A phenylalanine in a loop of Glutamate-rich protein GrpB marks the site this nanobody covers, along with neighbouring helices rich in acidic residues. Nobody measured binding here: every structure and outcome comes from a structure prediction model.

Target: MKIQVVAYSNTWPAIYQNESEQISAILEDNLVAIHHIGSTSVPGLQAKPIIDIMPVVRNITAVDAHNNAFEKLGYECMGEFGMPGRRYFRKGSETRTHHIHIFEEANQVDITRHLAVRDYLRSHQDVADAYGELKAKLALEYPDDIDGYCDGKDAFVKEMEREAVRWRTNH

Starting nanobody: QLQLVESGGGLVQAGGSLRLSCTASGSADAMGWFRQGPGKEREFVAVIRWSDGRTWYVDSVKGRFTISRDNAKNTLYLQMNSLKSEDTAVYYCAAINYTVGYHIYWGKGTRVTVSS

Modelled complex:
């Protein structure tokens, strides 16, 4: 699958909002909160055009009862898919459009990491610009090699996450 | 670039055992095994977290499969006991980065066929 990093689109918040409303309707009383996360949640940040959505629920195993409803929205239900305590869903078989990462509210470590990075990038434009430029460069260098793309950004992402979590703890 | 090489697949009768191995060229936040059965999507099987060695399994393999590692050899293992026909799949070694942006590095896979 070809990797594309594109300029931030002003349509992404509306795409998130529309999908989040449908997801909220599926999860009903189990839903505690729902968030736009990932690079598409940061205005001005170049990103792969994939909307990452993080619902937070009371009971993670109760999510499994809704798999048919998610499938009717076009999602593949991936379960934990290597991240214990998560429910992962992906949409767009030929060109990925949305990811859903559901965590139980008690799992504050994973929830905080995602929100900290989002909020950090939203308030630190120099970091967001550097990250976006790195991703754009890697997408040109590795257009058909997702491993090469991810390897190339790994050190930056790890340091950025550490800084974001530290920053959030101090504010 | 992280590279993963699996081995140990083969043909085995139901109730039998196999041990899969995966040699990695580097490390990640976790390493694990996934599988893809005929006509199915790739599914999670087992993972071991690098920081503390804690393990997790999909329910269908609990009590039958054991994931382990040898840090000195940078090798991941999957001991598969009491194999069932439904365990027939290509098994992929995976290295997992849990940072935001979450990514799985995949091996090329090793085939396990469980005959009745």
């Amino acid at each position: 699958m070809k990797i594309q990093v594109v300029a931030y689109s002003n349509t992404w918040p509306a795409i998130y909002q529309n999908e989040s409303e449908q997801i909220s309707a599926i999860l009903e009383d189990n839903l505690v909160a729902i968030h736009h996360i990932g690079s598409t949640s940061v205005p001005g940040l170049q990103a792969k055009p994939i909307i990452d959505i993080m619902p937070v629920v009371r009971n993670i195993t109760a999510v499994d009862a809704h798999n048919n409803a998610f499938e009717k929205l076009g999602y593949e239900c991936m379960g934990e898919f290597g991240m214990p305590g998560r429910r992962y869903f992906r949409k767009g078989s030929e060109t990925r459009t949305h990811h859903i990462h559901i965590f139980e509210e008690a799992n504050q470590v994973d929830i905080t990491r995602h929100l900290a990075v989002r909020d950090y990038l939203r308030s630190h434009q120099d970091v967001a610009d550097a990250y976006g430029e790195l991703k754009a460069k890697l997408a040109l260098e590795y257009p058909d090699d997702i491993d090469g793309y991810c390897d190339g950004k790994d050190a930056f992402v790890k340091e950025m996450e550490r800084e974001a979590v530290r920053w959030r703890t101090n504010h | 670039q992280l590279q993963l090489v699996e081995s140990g697949g083969g043909l085995v009768q139901a109730g039998g055992s196999l041990r899969l191995s995966c040699t990695a060229s580097g490390s990640a936040d976790a390493m694990g095994w996934f599988r893809q059965g005929p006509g199915k999507e790739r599914e999670f099987v087992a993972v071991i977290r690098w920081s503390d060695g804690r393990t997790w399994y999909v329910d269908s393999v609990k009590g039958r499969f054991t994931i382990s590692r040898d840090n000195a050899k940078n090798t991941l293992y999957l001991q598969m006991n009491s194999l069932k026909s439904e365990d027939t799949a290509v098994y992929y070694c995976a290295a997992i980065n849990y940072t935001v942006g979450y990514h799985i590095y995949w091996g090329k896979g090793t085939r396990v066929t469980v005959s009745s």

Numbering is sequential along each chain, with no antibody scheme. Initially, binder F34, I104 and W106 gather around that phenylalanine, target F81, while binder residues 97 to 105 span the loop and helices. Each design modifies the running best, and its swaps are kept only if it takes that place.

## Design 1

What follows from Y to F at position 98 and I to V at position 104?

Prediction: The modelled interface deteriorates sharply. Binder Y98 hydrogen-bonds to the target's G82 backbone, and binder I104 rests on target F81. The swaps remove a hydroxyl and a methyl group, but no reliable pose emerges to show which loss matters.

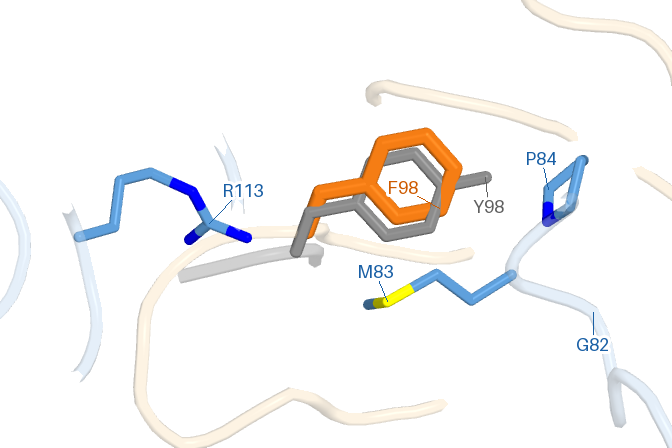
Y to F at position 98, old side chain gray and new orange, with target G82, M83 and R113 in blue. In every panel, a dashed line is a polar contact in that particular model; the text counts only contacts that most of the models share.

## Design 2

How about Y to T at position 98 and Y to H at position 105?

Prediction: Little changes. Threonine gives up target G82 and M83 but keeps the backbone hydrogen bond to target R113, which binder V100 now also touches. Histidine, like tyrosine, lies against target D147 and hydrogen-bonds to D151. The start remains the running best.

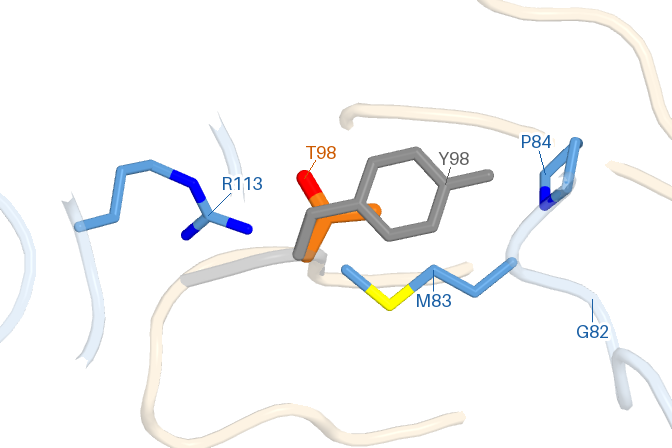
Y to T at position 98, near target G82, M83 and R113.

## Design 3

What do I to S at position 96 and Y to R at position 105 do?

Prediction: They are expected to hurt badly. Beforehand, the isoleucine meets target G82 and the tyrosine meets target D147 and D151. Afterwards the binder cannot be placed with confidence, so contacts offer no explanation.

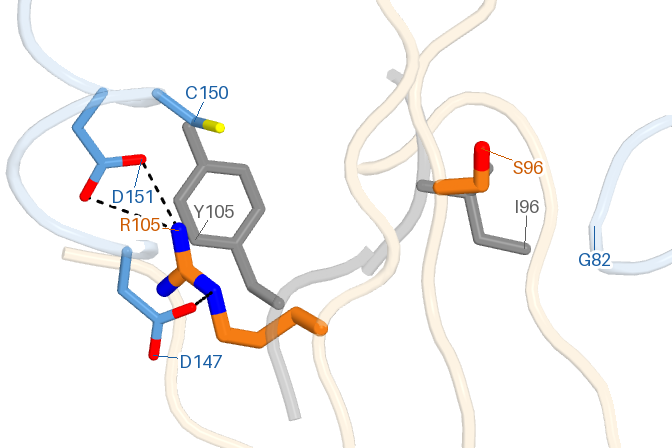
I to S at position 96 and Y to R at position 105, with target G82, D147 and D151.

## Design 4

What if Y to W at position 98 accompanies Y to R at position 105?

Prediction: The modelled interface improves, giving a new running best. Tryptophan keeps tyrosine's contacts and adds target P84. Arginine replaces a hydrogen bond with salt bridges to target D147 and D151, plausibly suiting this acidic helix. Its presence here casts suspicion on serine in design 3.

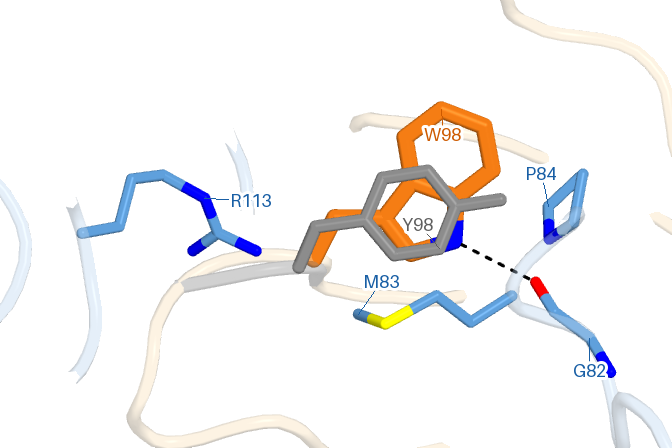
Y to W at position 98, beside target G82, M83 and P84.

## Design 5

How do V to I at position 100 and I to D at position 104 fare?

Prediction: They are predicted to destabilize the complex severely. The valine sits against target R113, H114 and V117, and binder I104 against target F81, but the variant has no dependable pose. Placing a charge beside an aromatic ring may be costly.

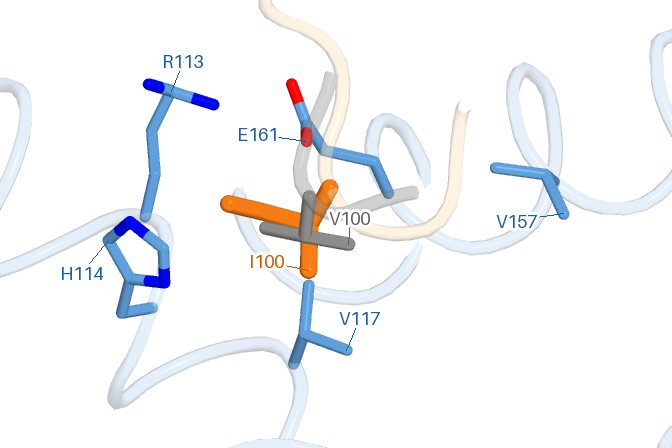
V to I at position 100, among target R113, H114 and V117.

## Design 6

What comes of I to L at position 96 with V to I at position 100?

Prediction: The pair is expected to help and is carried forward. Leucine still meets target G82. Binder I100 trades valine's backbone hydrogen bond to target E161 for packing there, perhaps filling the space better. Binder T99 also reaches target V157, and binder Y102 leaves target F81 and R86 for H101 and R113. Aspartate now looks the likelier problem in design 5.

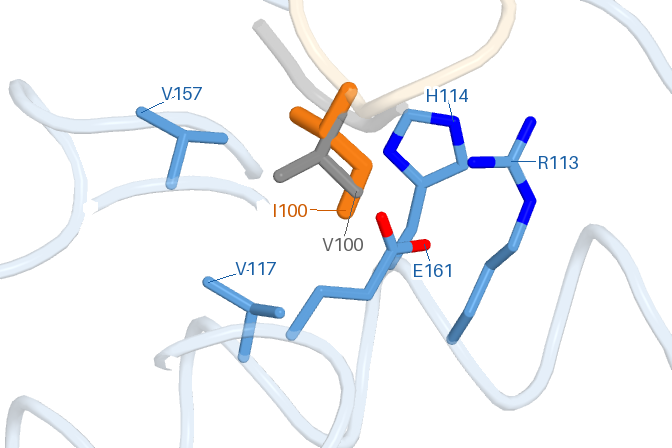
V to I at position 100, with target H114, V117 and E161.

## Design 7

What happens with H to R at position 103 and R to N at position 105?

Prediction: The modelled interface deteriorates greatly. Binder R103 takes over the salt bridges to target D147 and D151 but lacks histidine's packing on I146, while binder N105 makes no lasting contact. Relocating the charge apparently cannot replace the original pair.

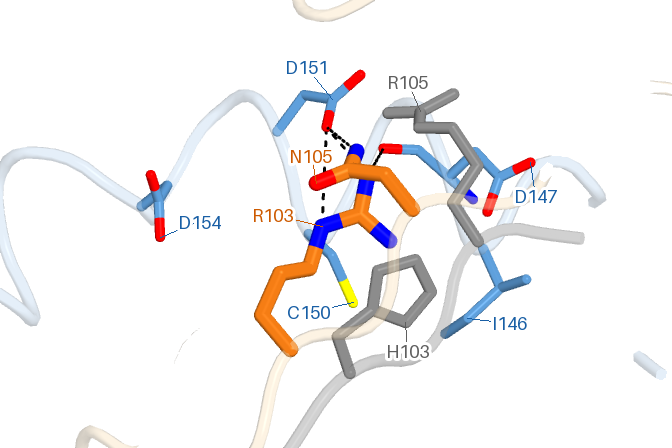
H to R at position 103 and R to N at position 105, near target I146, D147 and D151.

## Design 8

And H to W at position 103 with I to L at position 104?

Prediction: A large destabilization is predicted. Tryptophan keeps target C150 but abandons histidine's partners I146 and D147 for D154. Leucine still touches target F81, so position 103 seems the likelier cause, though neither swap is tested alone.

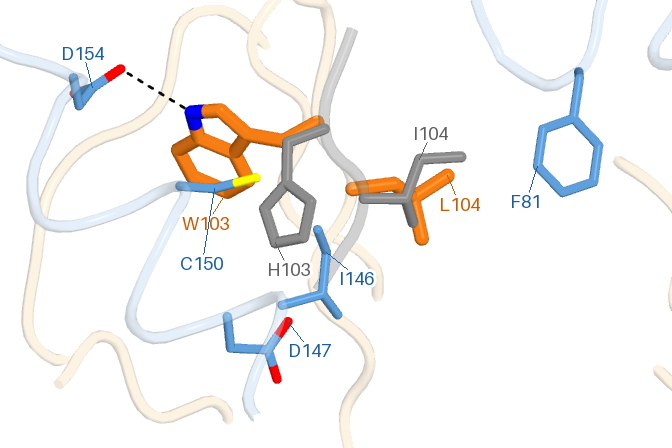
H to W at position 103 and I to L at position 104, with target F81, C150 and D154.

## Design 9

Where do N to D at position 97 and I to F at position 100 lead?

Prediction: They are expected to hurt considerably. Asparagine's hydrogen bond to target D154 gives way to two neighbouring negative charges. Phenylalanine leaves target R113, H114 and E161 for V157 and M160. Repulsion and excess bulk could both contribute.

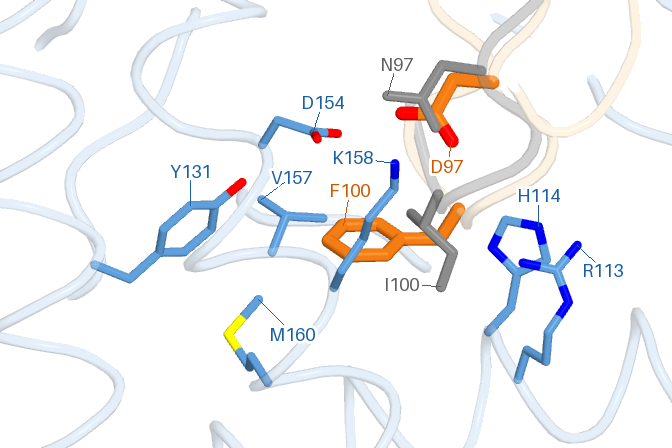
N to D at position 97 and I to F at position 100, near target D154, V157 and M160.

## Design 10

What about A to G at position 28 and W to Y at position 98?

Prediction: These swaps are predicted to stabilize the complex and join the running best. Neither residue at position 28 steadily touches the target, and tyrosine keeps tryptophan's contacts except target P84. Binder E41 gains a salt bridge to target R90, but the local contacts do not explain the improvement.

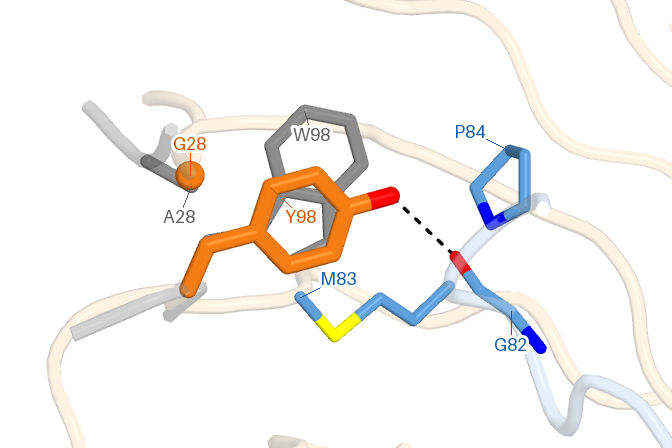
A to G at position 28 and W to Y at position 98, with target G82, M83 and P84.

## Design 11

How does the complex respond to Y to W at position 98 and R to L at position 105?

Prediction: Its modelled interface deteriorates steeply. Tryptophan regains target P84, while leucine touches target D147 but forms neither salt bridge. Since earlier running bests carry tryptophan, the lost charge is the stronger suspect.

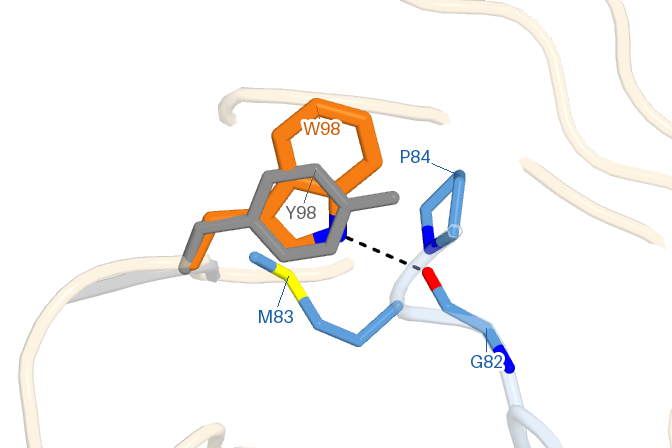
Y to W at position 98, alongside target G82, M83 and P84.

## Design 12

What results from T to V at position 99 and Y to W at position 102?

Prediction: The swaps are expected to hurt a great deal. Valine preserves threonine's contacts with target V157 and K158. Tryptophan moves to target F81, R86 and Y88, losing tyrosine's hydrogen bonds to target R113 and H114, probably the costlier change.

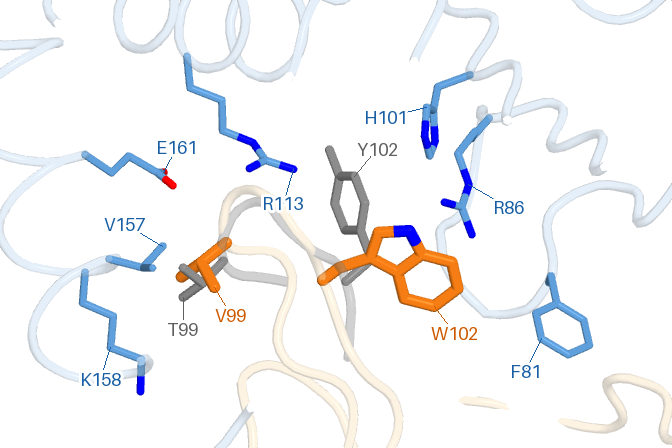
T to V at position 99 and Y to W at position 102, with target F81, R113 and V157.

## Design 13

What is the effect of Y to I at position 98 and R to Y at position 105?

Prediction: The complex is predicted to be far less stable. Isoleucine cannot make the side-chain hydrogen bond to target G82, and binder Y105 offers hydrogen bonds to target C150 and D151 in place of salt bridges. The whole binder shifts, taking its F34 off target F81, so blame is hard to assign.

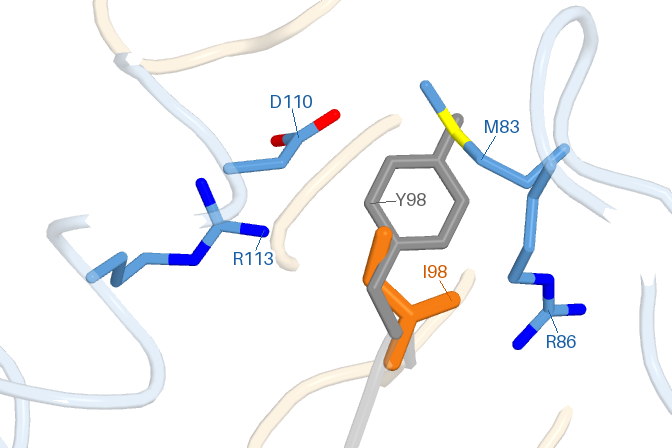
Y to I at position 98, with the old binder laid onto the new pose near target M83 and R113.

## Design 14

How do I to L at position 104 and R to A at position 105 turn out?

Prediction: They are expected to hurt severely, and no trustworthy pose results. Alanine cannot reproduce arginine's salt bridges to target D147 and D151, and leucine may fit target F81 differently from isoleucine.

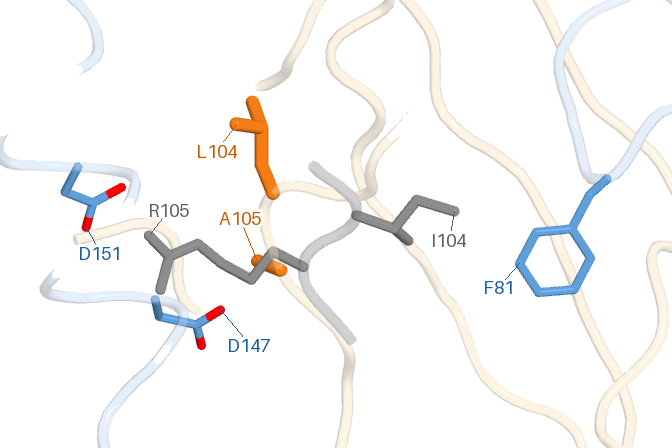
I to L at position 104 and R to A at position 105, laid onto the earlier pose beside target F81, D147 and D151.

## Design 15

What do Y to W at position 102 and I to D at position 104 bring?

Prediction: The modelled interface deteriorates drastically. Tryptophan loses tyrosine's contacts with target M83, H101, R113 and H114 and only grazes D154. Aspartate scarcely reaches target F81, where isoleucine packs. Both swaps appear in other poor designs, so either may be responsible.

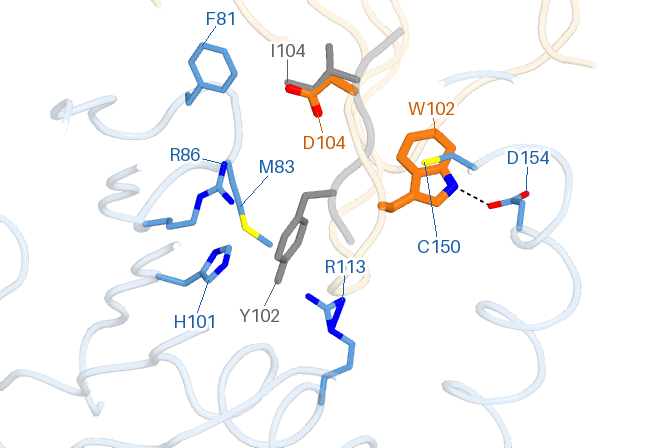
Y to W at position 102 and I to D at position 104, near target F81, R113 and D154.

## Design 16

What follows from I to F at position 100 and R to K at position 105?

Prediction: They are predicted to destabilize the complex strongly. Phenylalanine again loses target R113, H114 and E161, this time reaching Y131, V157 and M160. Lysine retains the charge but forms a salt bridge only with target D151. Either loss could matter.

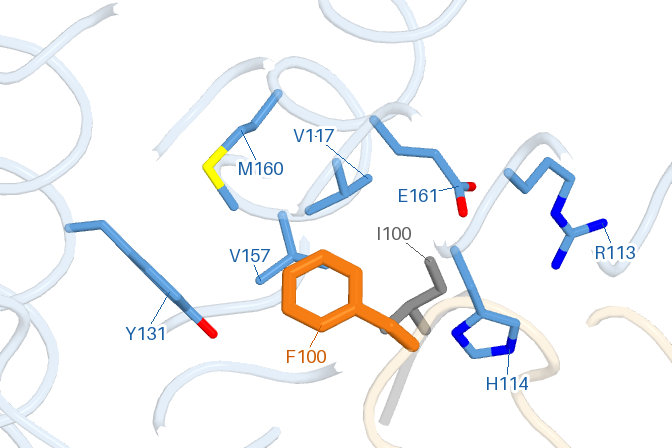
I to F at position 100, among target V117, Y131 and M160.

## What the predictions favor

Design 10 is the overall best, ranking far above the start with a confidently predicted interface. It carries A to G at position 28, I to L at position 96, V to I at position 100 and Y to R at position 105.

Final nanobody: QLQLVESGGGLVQAGGSLRLSCTASGSGDAMGWFRQGPGKEREFVAVIRWSDGRTWYVDSVKGRFTISRDNAKNTLYLQMNSLKSEDTAVYYCAALNYTIGYHIRWGKGTRVTVSS

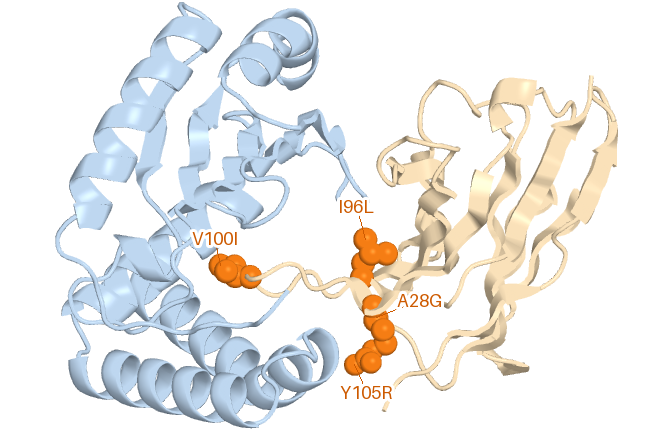
The whole final complex, target pale blue and binder pale orange, with side chains that differ from the start as orange spheres.

Because swaps come in pairs, preferences at single positions are inferences. Against the target's F81 to P84 loop, the predictions favor nonpolar and aromatic binder residues: F34, F44, W56, L96, I104 and W106. Binder position 98 is more forgiving, accommodating tyrosine, tryptophan or threonine.

Along the helices, they favor a branched aliphatic side chain at binder position 100 and tyrosine at 102, both meeting target R113 and H114. The acidic stretch is best matched by binder N97 at target D154, binder H103 at target D147, and binder R105 bridging target D147 and D151.

The predictions argue against aspartate at binder positions 97 and 104, phenylalanine at 100, tryptophan at 102 or 103, and giving up the arginine at 105.